Scientist: The surface to be covered is a stretch of strand and its neighbouring helices on phosphopantetheine adenylyltransferase.

The target sequence is: MTIALFPGSFDPITNGHVETAKKAAQMFDKVFVVAMTNTSKKYLFTAEERTAFAKDALKNISNIEVLEKPEELTVKLAHELKANVIVRGVRNSADFLYEQEIAGINKRLAPDINTVLLFSSPDNSFVASSMIKELARFDEDVSQFLPIKAAKALRKKLRHE

The starting minibinder is: MLFSSKLVIVVKEDEKSLEIGIKAAQNYARKNKEPGYVLVPEGEDVTEYYIDEDGNVYEEEEQ

Folding the sequences together gives this model.
């Protein structure tokens, strides 16, 4: 039984994140999608909101479980969940270089845990959550990049109402 | 190329990571009837494995 961990901020979850989670669910027996919260980082959405968006977006995939957790070393979280694979999505060459370096560090910290990097399809490869947030601040319709609940919540949040 | 619609998985160069990556690609390919690639960076080189839609594994023969 291979259990994979897909950690991230998911602030909010994007269609790129959903693509990565769906691919992982077809590769491994179980996937934990974990919304991580770092107390030193500001988020647009609360941990509960980020987790709820992810749960709704992934609700039809039976071997995915969505959790929220305070930030810790990824390999430590993997051990707690009995996951032996870390999954990360990469959108471009910059993401690849960064994630490859982190994977090397994680392997040194926990040799029993392996990292799999999954590249985004062309439709999702160039849109970061930060870019989506900026577009929404300028009243652009960003629903094409986000699951429906996340898109609605983002529009409402940035209207200052 | 690396951003095509095909499955692309990248794993570290150790035996266990390669085994996990190949098995993951095989599972995906069989379920979706789609080919995929597993890339193993090794310093400045990259070893490429092609997985066909039935899960057969081929190492890239460049020359």
């Amino acid at each position: 039984m291979t259990i994979a961990l897909f950690p991230g901020s998911f602030d909010p979850i994007t269609n790129g994140h959903v693509e990565t989670a769906k691919k992982a669910a077809q590769m491994f027996d179980k996937v934990f999608v974990v919304a991580m919260t770092n107390t030193s980082k500001k988020y647009l959405f609360t941990a509960e909101e980020r987790t709820a968006f992810a749960k709704d977006a992934l609700k039809n995939i039976s071997n995915i479980e969505v959790l929220e957790k305070p930030e810790e070393l990824t390999v430590k979280l993997a051990h707690e969940l009995k996951a032996n694979v870390i999954v990360r999505g990469v959108r471009n060459s910059a993401d690849f270089l960064y994630e490859q370096e982190i994977a090397g560090i994680n392997k040194r910290l926990a040799p029993d845990i392996n990292t799999v990097l999954l590249f985004s399809s062309p439709d999702n490869s160039f849109v970061a959550s930060s870019m989506i947030k900026e577009l929404a601040r300028f009243d652009e319709d960003v629903s094409q990049f986000l699951p429906i609940k996340a898109a609605k919540a983002l529009r409402k949040k940035l209207r200052h109402e | 190329m690396l951003f095509s619609s095909k499955l692309v998985i990248v794993v570290k160069e150790d035996e266990k990571s390669l085994e996990i990556g190949i098995k993951a690609a095989q599972n995906y390919a069989r379920k979706n009837k789609e080919p995929g690639y597993v890339l193993v960076p090794e310093g400045e080189d990259v070893t490429e494995y092609y997985i066909d839609e039935d899960g057969n594994v081929y190492e890239e023969e460049e020359q």

Colleague: Every structure and binding effect we discuss is computed, not measured. The starting binder has no reliably predicted position on the target.

Scientist: Does the binder mutation K12Q hurt or help binding?

Colleague: It helps greatly, by prediction. The binder now settles into place, with its loop residue Gln12 hydrogen bonding to the backbone of target Ala103 and Thr115 and resting against Ala103 and Lys107. A neutral amide can both donate and accept hydrogen bonds, which probably suits this site better than lysine's charge. This variant becomes the parent sequence.

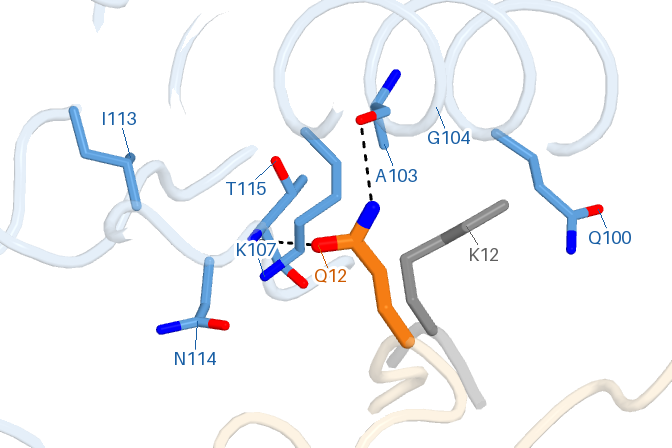
K12Q is shown with the old side chain gray, the new one orange, and target residues including Ala103, Lys107 and Thr115 blue. Each close-up shows one of several predicted models, with close polar atoms joined by dashes; the text goes by what most predictions agree on, which may be fewer bonds.

Scientist: Can E60R be regarded as beneficial?

Colleague: Yes, it is predicted to be beneficial, and it carries forward. The contacts don't explain why: neither residue at this loop position steadily touches the target, and binder Lys31 loses a hydrogen bond to the backbone of target Gln26.

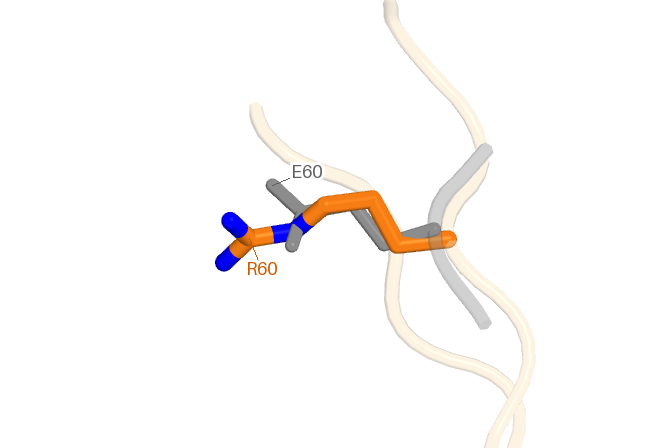
E60R is shown with no target residue near enough to draw.

Scientist: If I9V were made, would binding suffer?

Colleague: No, predicted binding holds steady, and the parent sequence stays. Ile9, on the binder's first strand, lies against target Met27, Val116 and Leu118. The shorter valine gives up Val116 but keeps the others, while binder Pro41 picks up target Phe96.

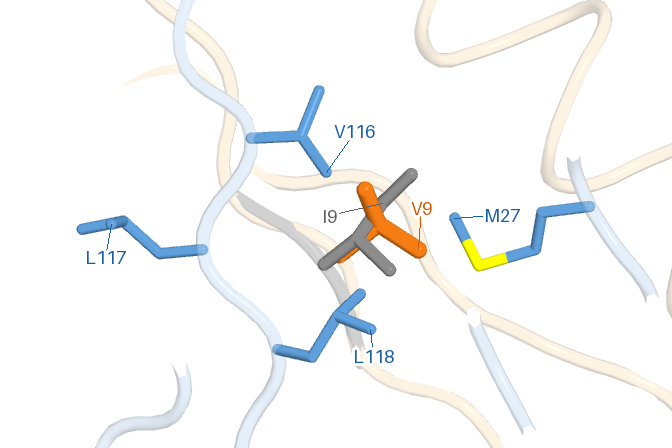
I9V is shown beside target Met27, Val116 and Leu118.

Scientist: Would I9Q tighten or loosen the grip?

Colleague: Loosen it greatly, in the model. Glutamine keeps only target Val116, and binder Gln12 loses its packing against target Ala103. Since valine is tolerated, the likely problem is a polar amide in a hydrophobic patch.

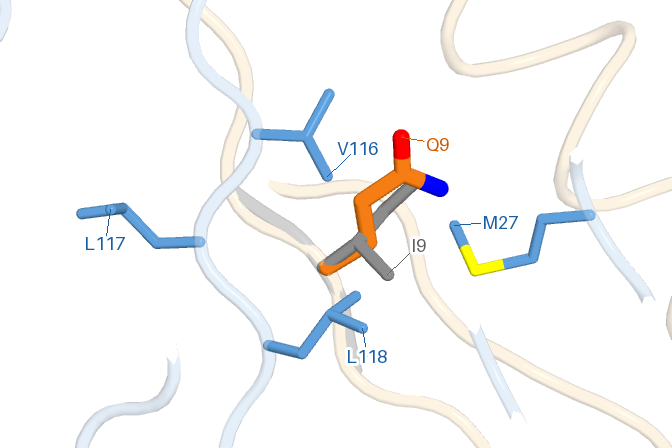
I9Q is shown beside target Met27, Val116 and Leu118.

Scientist: Does Y28E hurt or help?

Colleague: It hurts predicted binding badly. Tyr28, on the binder's first helix, lies across target Lys23, Gln26 and Met27; with glutamate, the binder has no dependable placement. A small charged group presumably cannot replace the ring's broad packing surface.

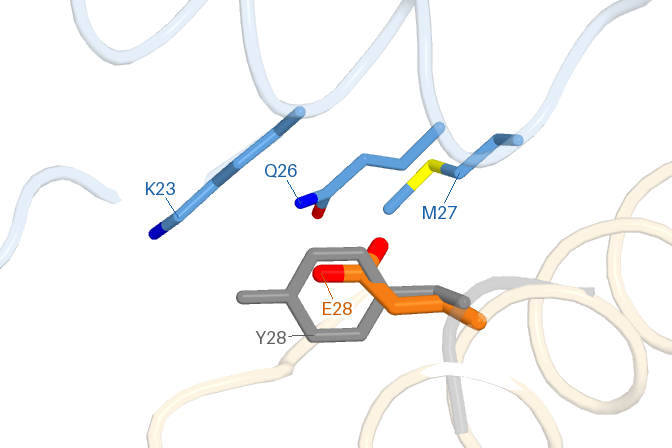
Y28E is shown with target Lys23, Gln26 and Met27.

Scientist: Is A24Q beneficial for engaging the target?

Colleague: No, it is computed to be highly detrimental. Ala24, on the same helix, nestles against target Met27 and Phe28, and glutamine leaves the docking uncertain. It may be too long and polar for that close hydrophobic fit.

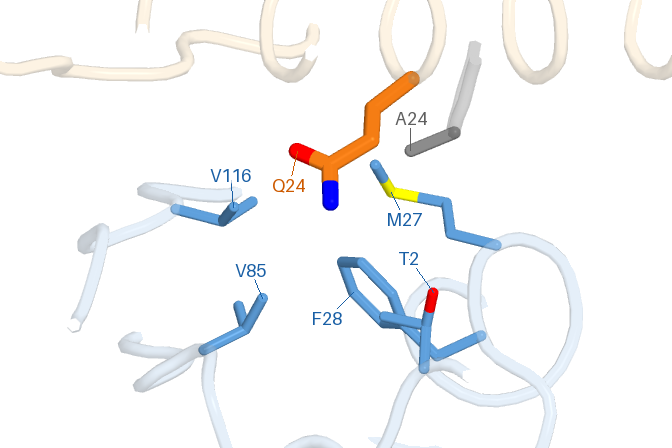
A24Q is shown near target Met27, Phe28 and Val85.

Scientist: Would binding suffer with K6G+E13P+E42K+D45K?

Colleague: No, it is expected to improve, and all four join the parent sequence. None of these positions steadily contacts the target beforehand. Afterwards, binder Gly6 grazes target Lys23, and binder Leu7 gains packing against it. Glycine's flexibility might let its neighbour settle, but no single mutation can be credited.

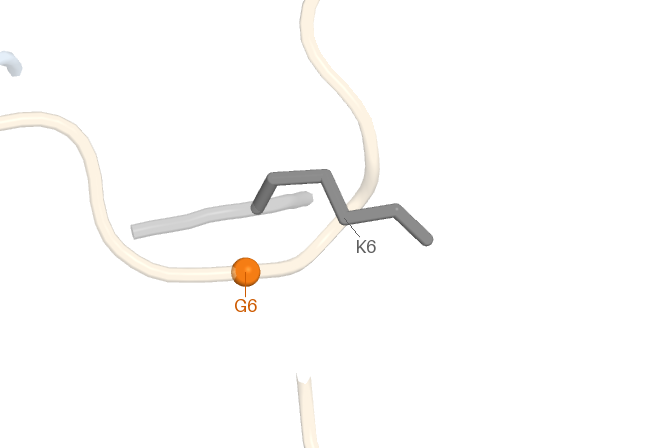
K6G is shown with no target residue near enough to draw.

Scientist: Would V10I+Q12V+I20H+A24W tighten or loosen the grip?

Colleague: Loosen it sharply, by prediction, leaving no trustworthy pose. Besides Gln12 and Ala24, the binder gives up Ile20, which meets target Val85 and Asn114, and Val10, which touches target Phe96, Leu117 and Phe119 and pairs with the Leu117 backbone. Tryptophan may crowd alanine's spot, but these effects cannot be separated here.

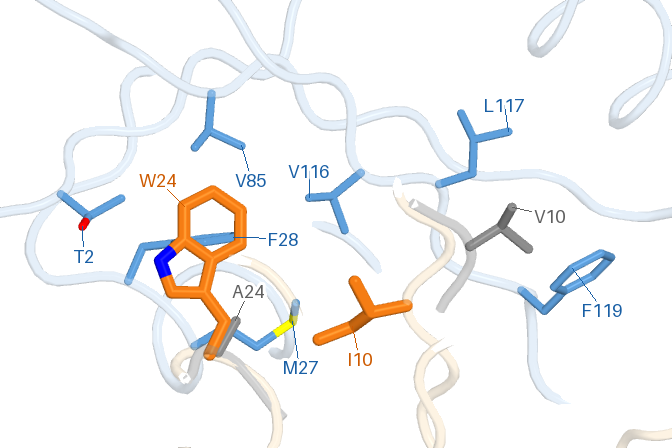
A24W and V10I are laid onto the earlier design's pose, near target Met27, Phe28, Leu117 and Phe119.

Scientist: Does Q12V alone hurt or help?

Colleague: It hurts modelled binding severely. Valine's side chain cannot make glutamine's hydrogen bonds and only brushes target Thr115. The binder shifts: its Ile9 replaces Val8 in pairing with the backbone of target Phe119, and its Leu7 leaves target Lys23 and Met27. Gln12 thus seems to help hold the strand in register.

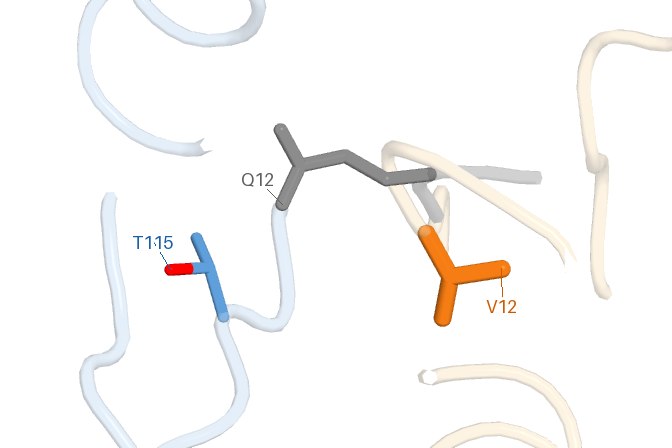
Q12V is shown near target Thr115, with the old binder laid onto the new pose.

Scientist: Can V8I+A24G+N27Q+K31R be considered beneficial?

Colleague: No, it is predicted to be inconsequential and is not kept. Binder Ile8 retains valine's backbone bond and packing with target Phe119, while Gly24 only skims target Met27 and Phe28. Binder positions 27 and 31 lose hydrogen bonds to the backbone of target Met27 and Gln26, respectively, and binder Ser17 gains packing on target Asn114. The losses may be minor or offset.

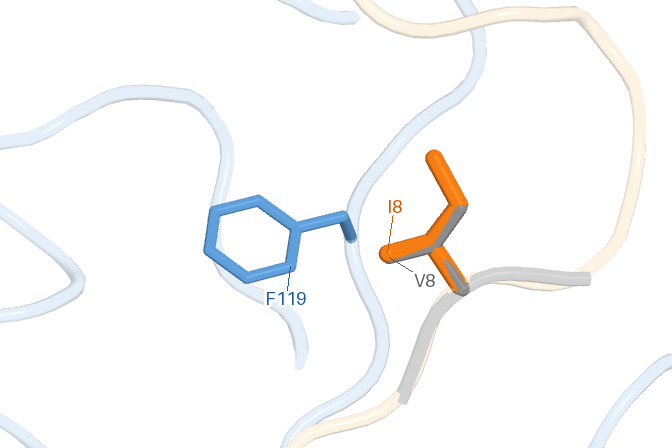
V8I is shown beside target Phe119.

Scientist: If Q12D were made, would binding suffer?

Colleague: Yes, predicted binding suffers. Aspartate loses the hydrogen bonds to the target backbone and hardly reaches target Ala103 and Lys107. It is probably too short and lacks the amide donor, even though its charge complements that lysine.

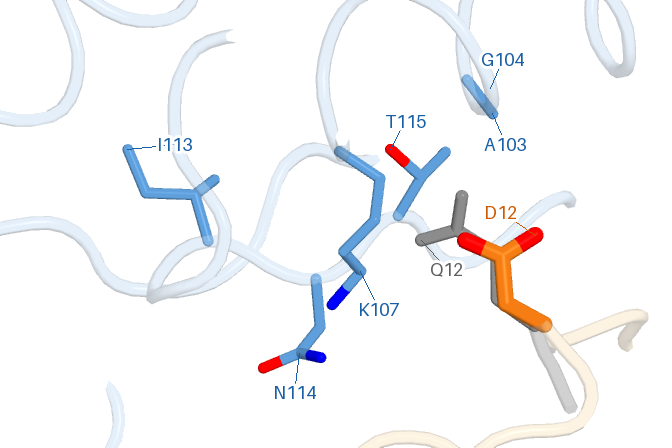
Q12D is shown with target Ala103, Lys107 and Thr115.

Scientist: Would Y28F tighten or loosen the grip?

Colleague: Neither, by prediction, so tyrosine stays. Phenylalanine covers the same target residues, Lys23, Gln26 and Met27, suggesting that the ring matters and the hydroxyl is dispensable.

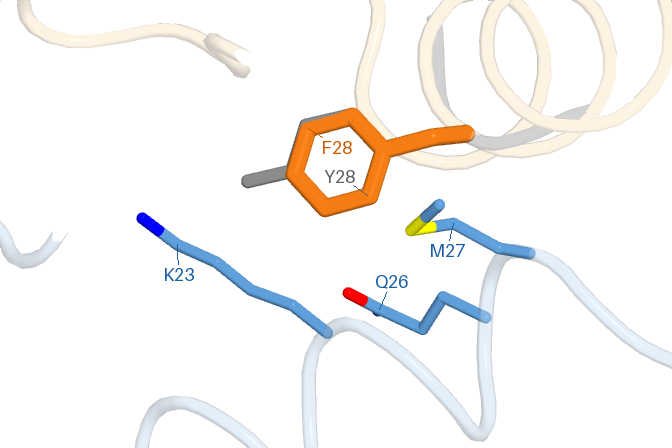
Y28F is shown with target Lys23, Gln26 and Met27.

Scientist: Does Q12E+D14F+K16G+Y28I hurt or help?

Colleague: It hurts greatly in the model, and no clear pose emerges. The binder loses Gln12's amide, Tyr28's ring, Asp14's salt bridge to target Lys107 and Lys16's faint touch on target Asn114. Several of these losses could contribute.

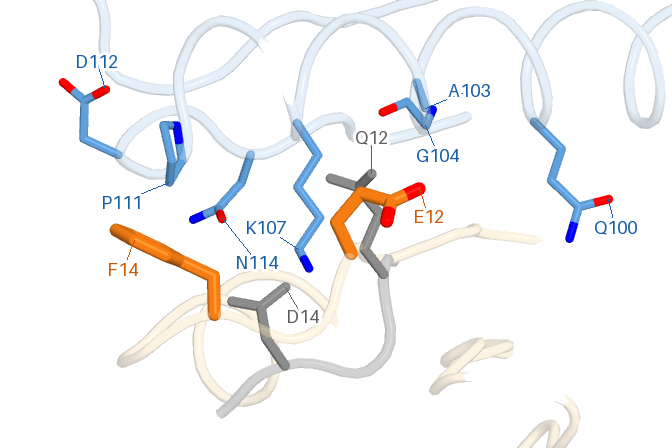
Q12E and D14F are shown near target Ala103, Lys107 and Asn114.

Scientist: Is S17L beneficial?

Colleague: No, it is predicted to be detrimental. Ser17, on the binder's first helix, hydrogen bonds to target Asn114, whereas leucine packs against Phe28, Asn114 and Val116. The binder shifts, gaining contacts through its Val11 and Gln12 but losing the packing of its Leu7, Ile9 and Gln12 on target Met27, Val116 and Ala103, respectively. The added bulk apparently displaces a better arrangement.

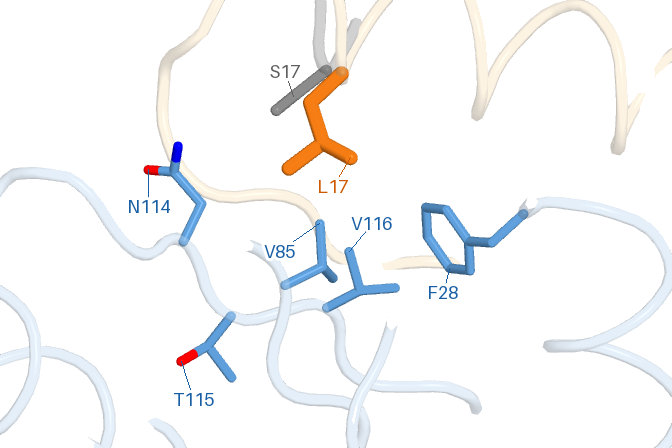
S17L is shown near target Phe28, Asn114 and Val116, with the old binder laid onto the new pose.

Scientist: Would binding suffer with K16Q?

Colleague: No, it is expected to hold steady, and lysine stays. Binder Lys16 scarcely meets target Asn114, while glutamine packs against it and forms a hydrogen bond. That bond may merely replace one with water.

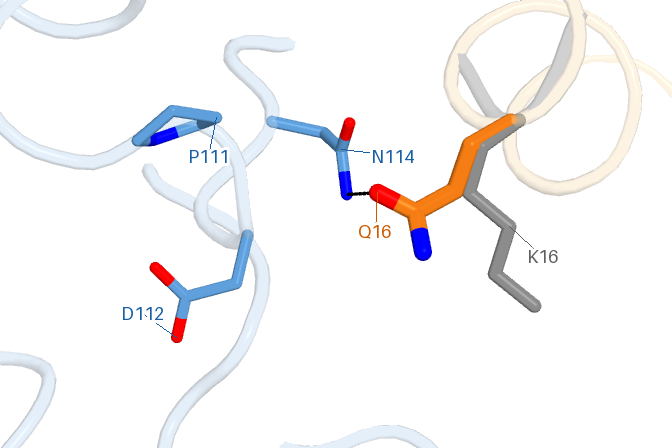
K16Q is shown with target Pro111, Asp112 and Asn114.

Scientist: Would V8E+I9L+A24Q+Y28R tighten or loosen the grip?

Colleague: Loosen it drastically, by prediction, with no reliable placement. The mutations alter both the binder strand facing target Leu118 and Phe119 and the helix covering target Met27. A24Q is already very damaging alone in an earlier parent sequence, so it could suffice; the others' effects are unresolved.

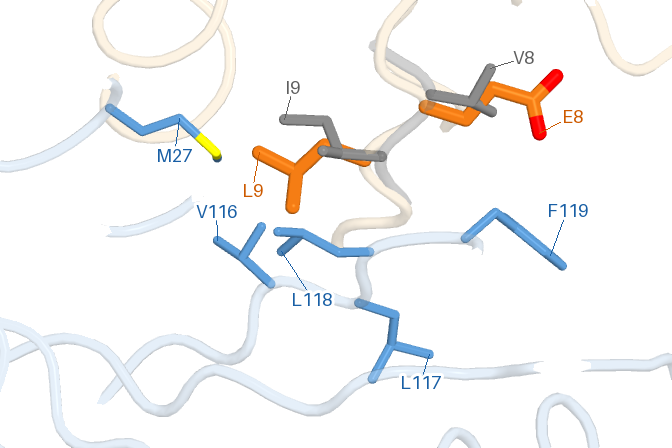
I9L and V8E are laid onto the earlier design's pose, near target Met27, Leu118 and Phe119.

Scientist: Which design is best overall?

Colleague: The one carrying K6G+K12Q+E13P+E42K+D45K+E60R, predicted to bind far better than the start, with a confidently modelled interface.

Its sequence is: MLFSSGLVIVVQPDEKSLEIGIKAAQNYARKNKEPGYVLVPKGEKVTEYYIDEDGNVYEREEQ

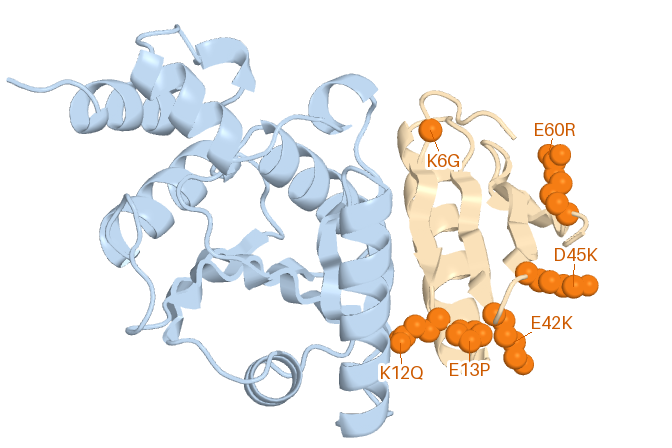
The final complex shows the target pale blue and the binder pale orange, with side chains that differ from the start as orange spheres.

Scientist: What does this target want from a binder?

Colleague: The predictions favor a binder strand whose Val8 and Val10 pair with the backbone of target Phe119 and Leu117, with Leu7 and a hydrophobic isoleucine or valine at position 9 against target Met27. In the following loop, they favor Gln12 bonding to the target backbone, while Asp14 pairs with target Lys107.

Along the binder helix, they favor serine at 17, a small residue at 24 and an aromatic ring at 28. Binder Ile20 adds packing, and Asn27, Lys31 and Asn32 add hydrogen bonds around target Gln26 and Met27. The predictions argue against replacing Gln12, putting glutamine at 9 or 24, placing glutamate at 28, or adding leucine's bulk at 17.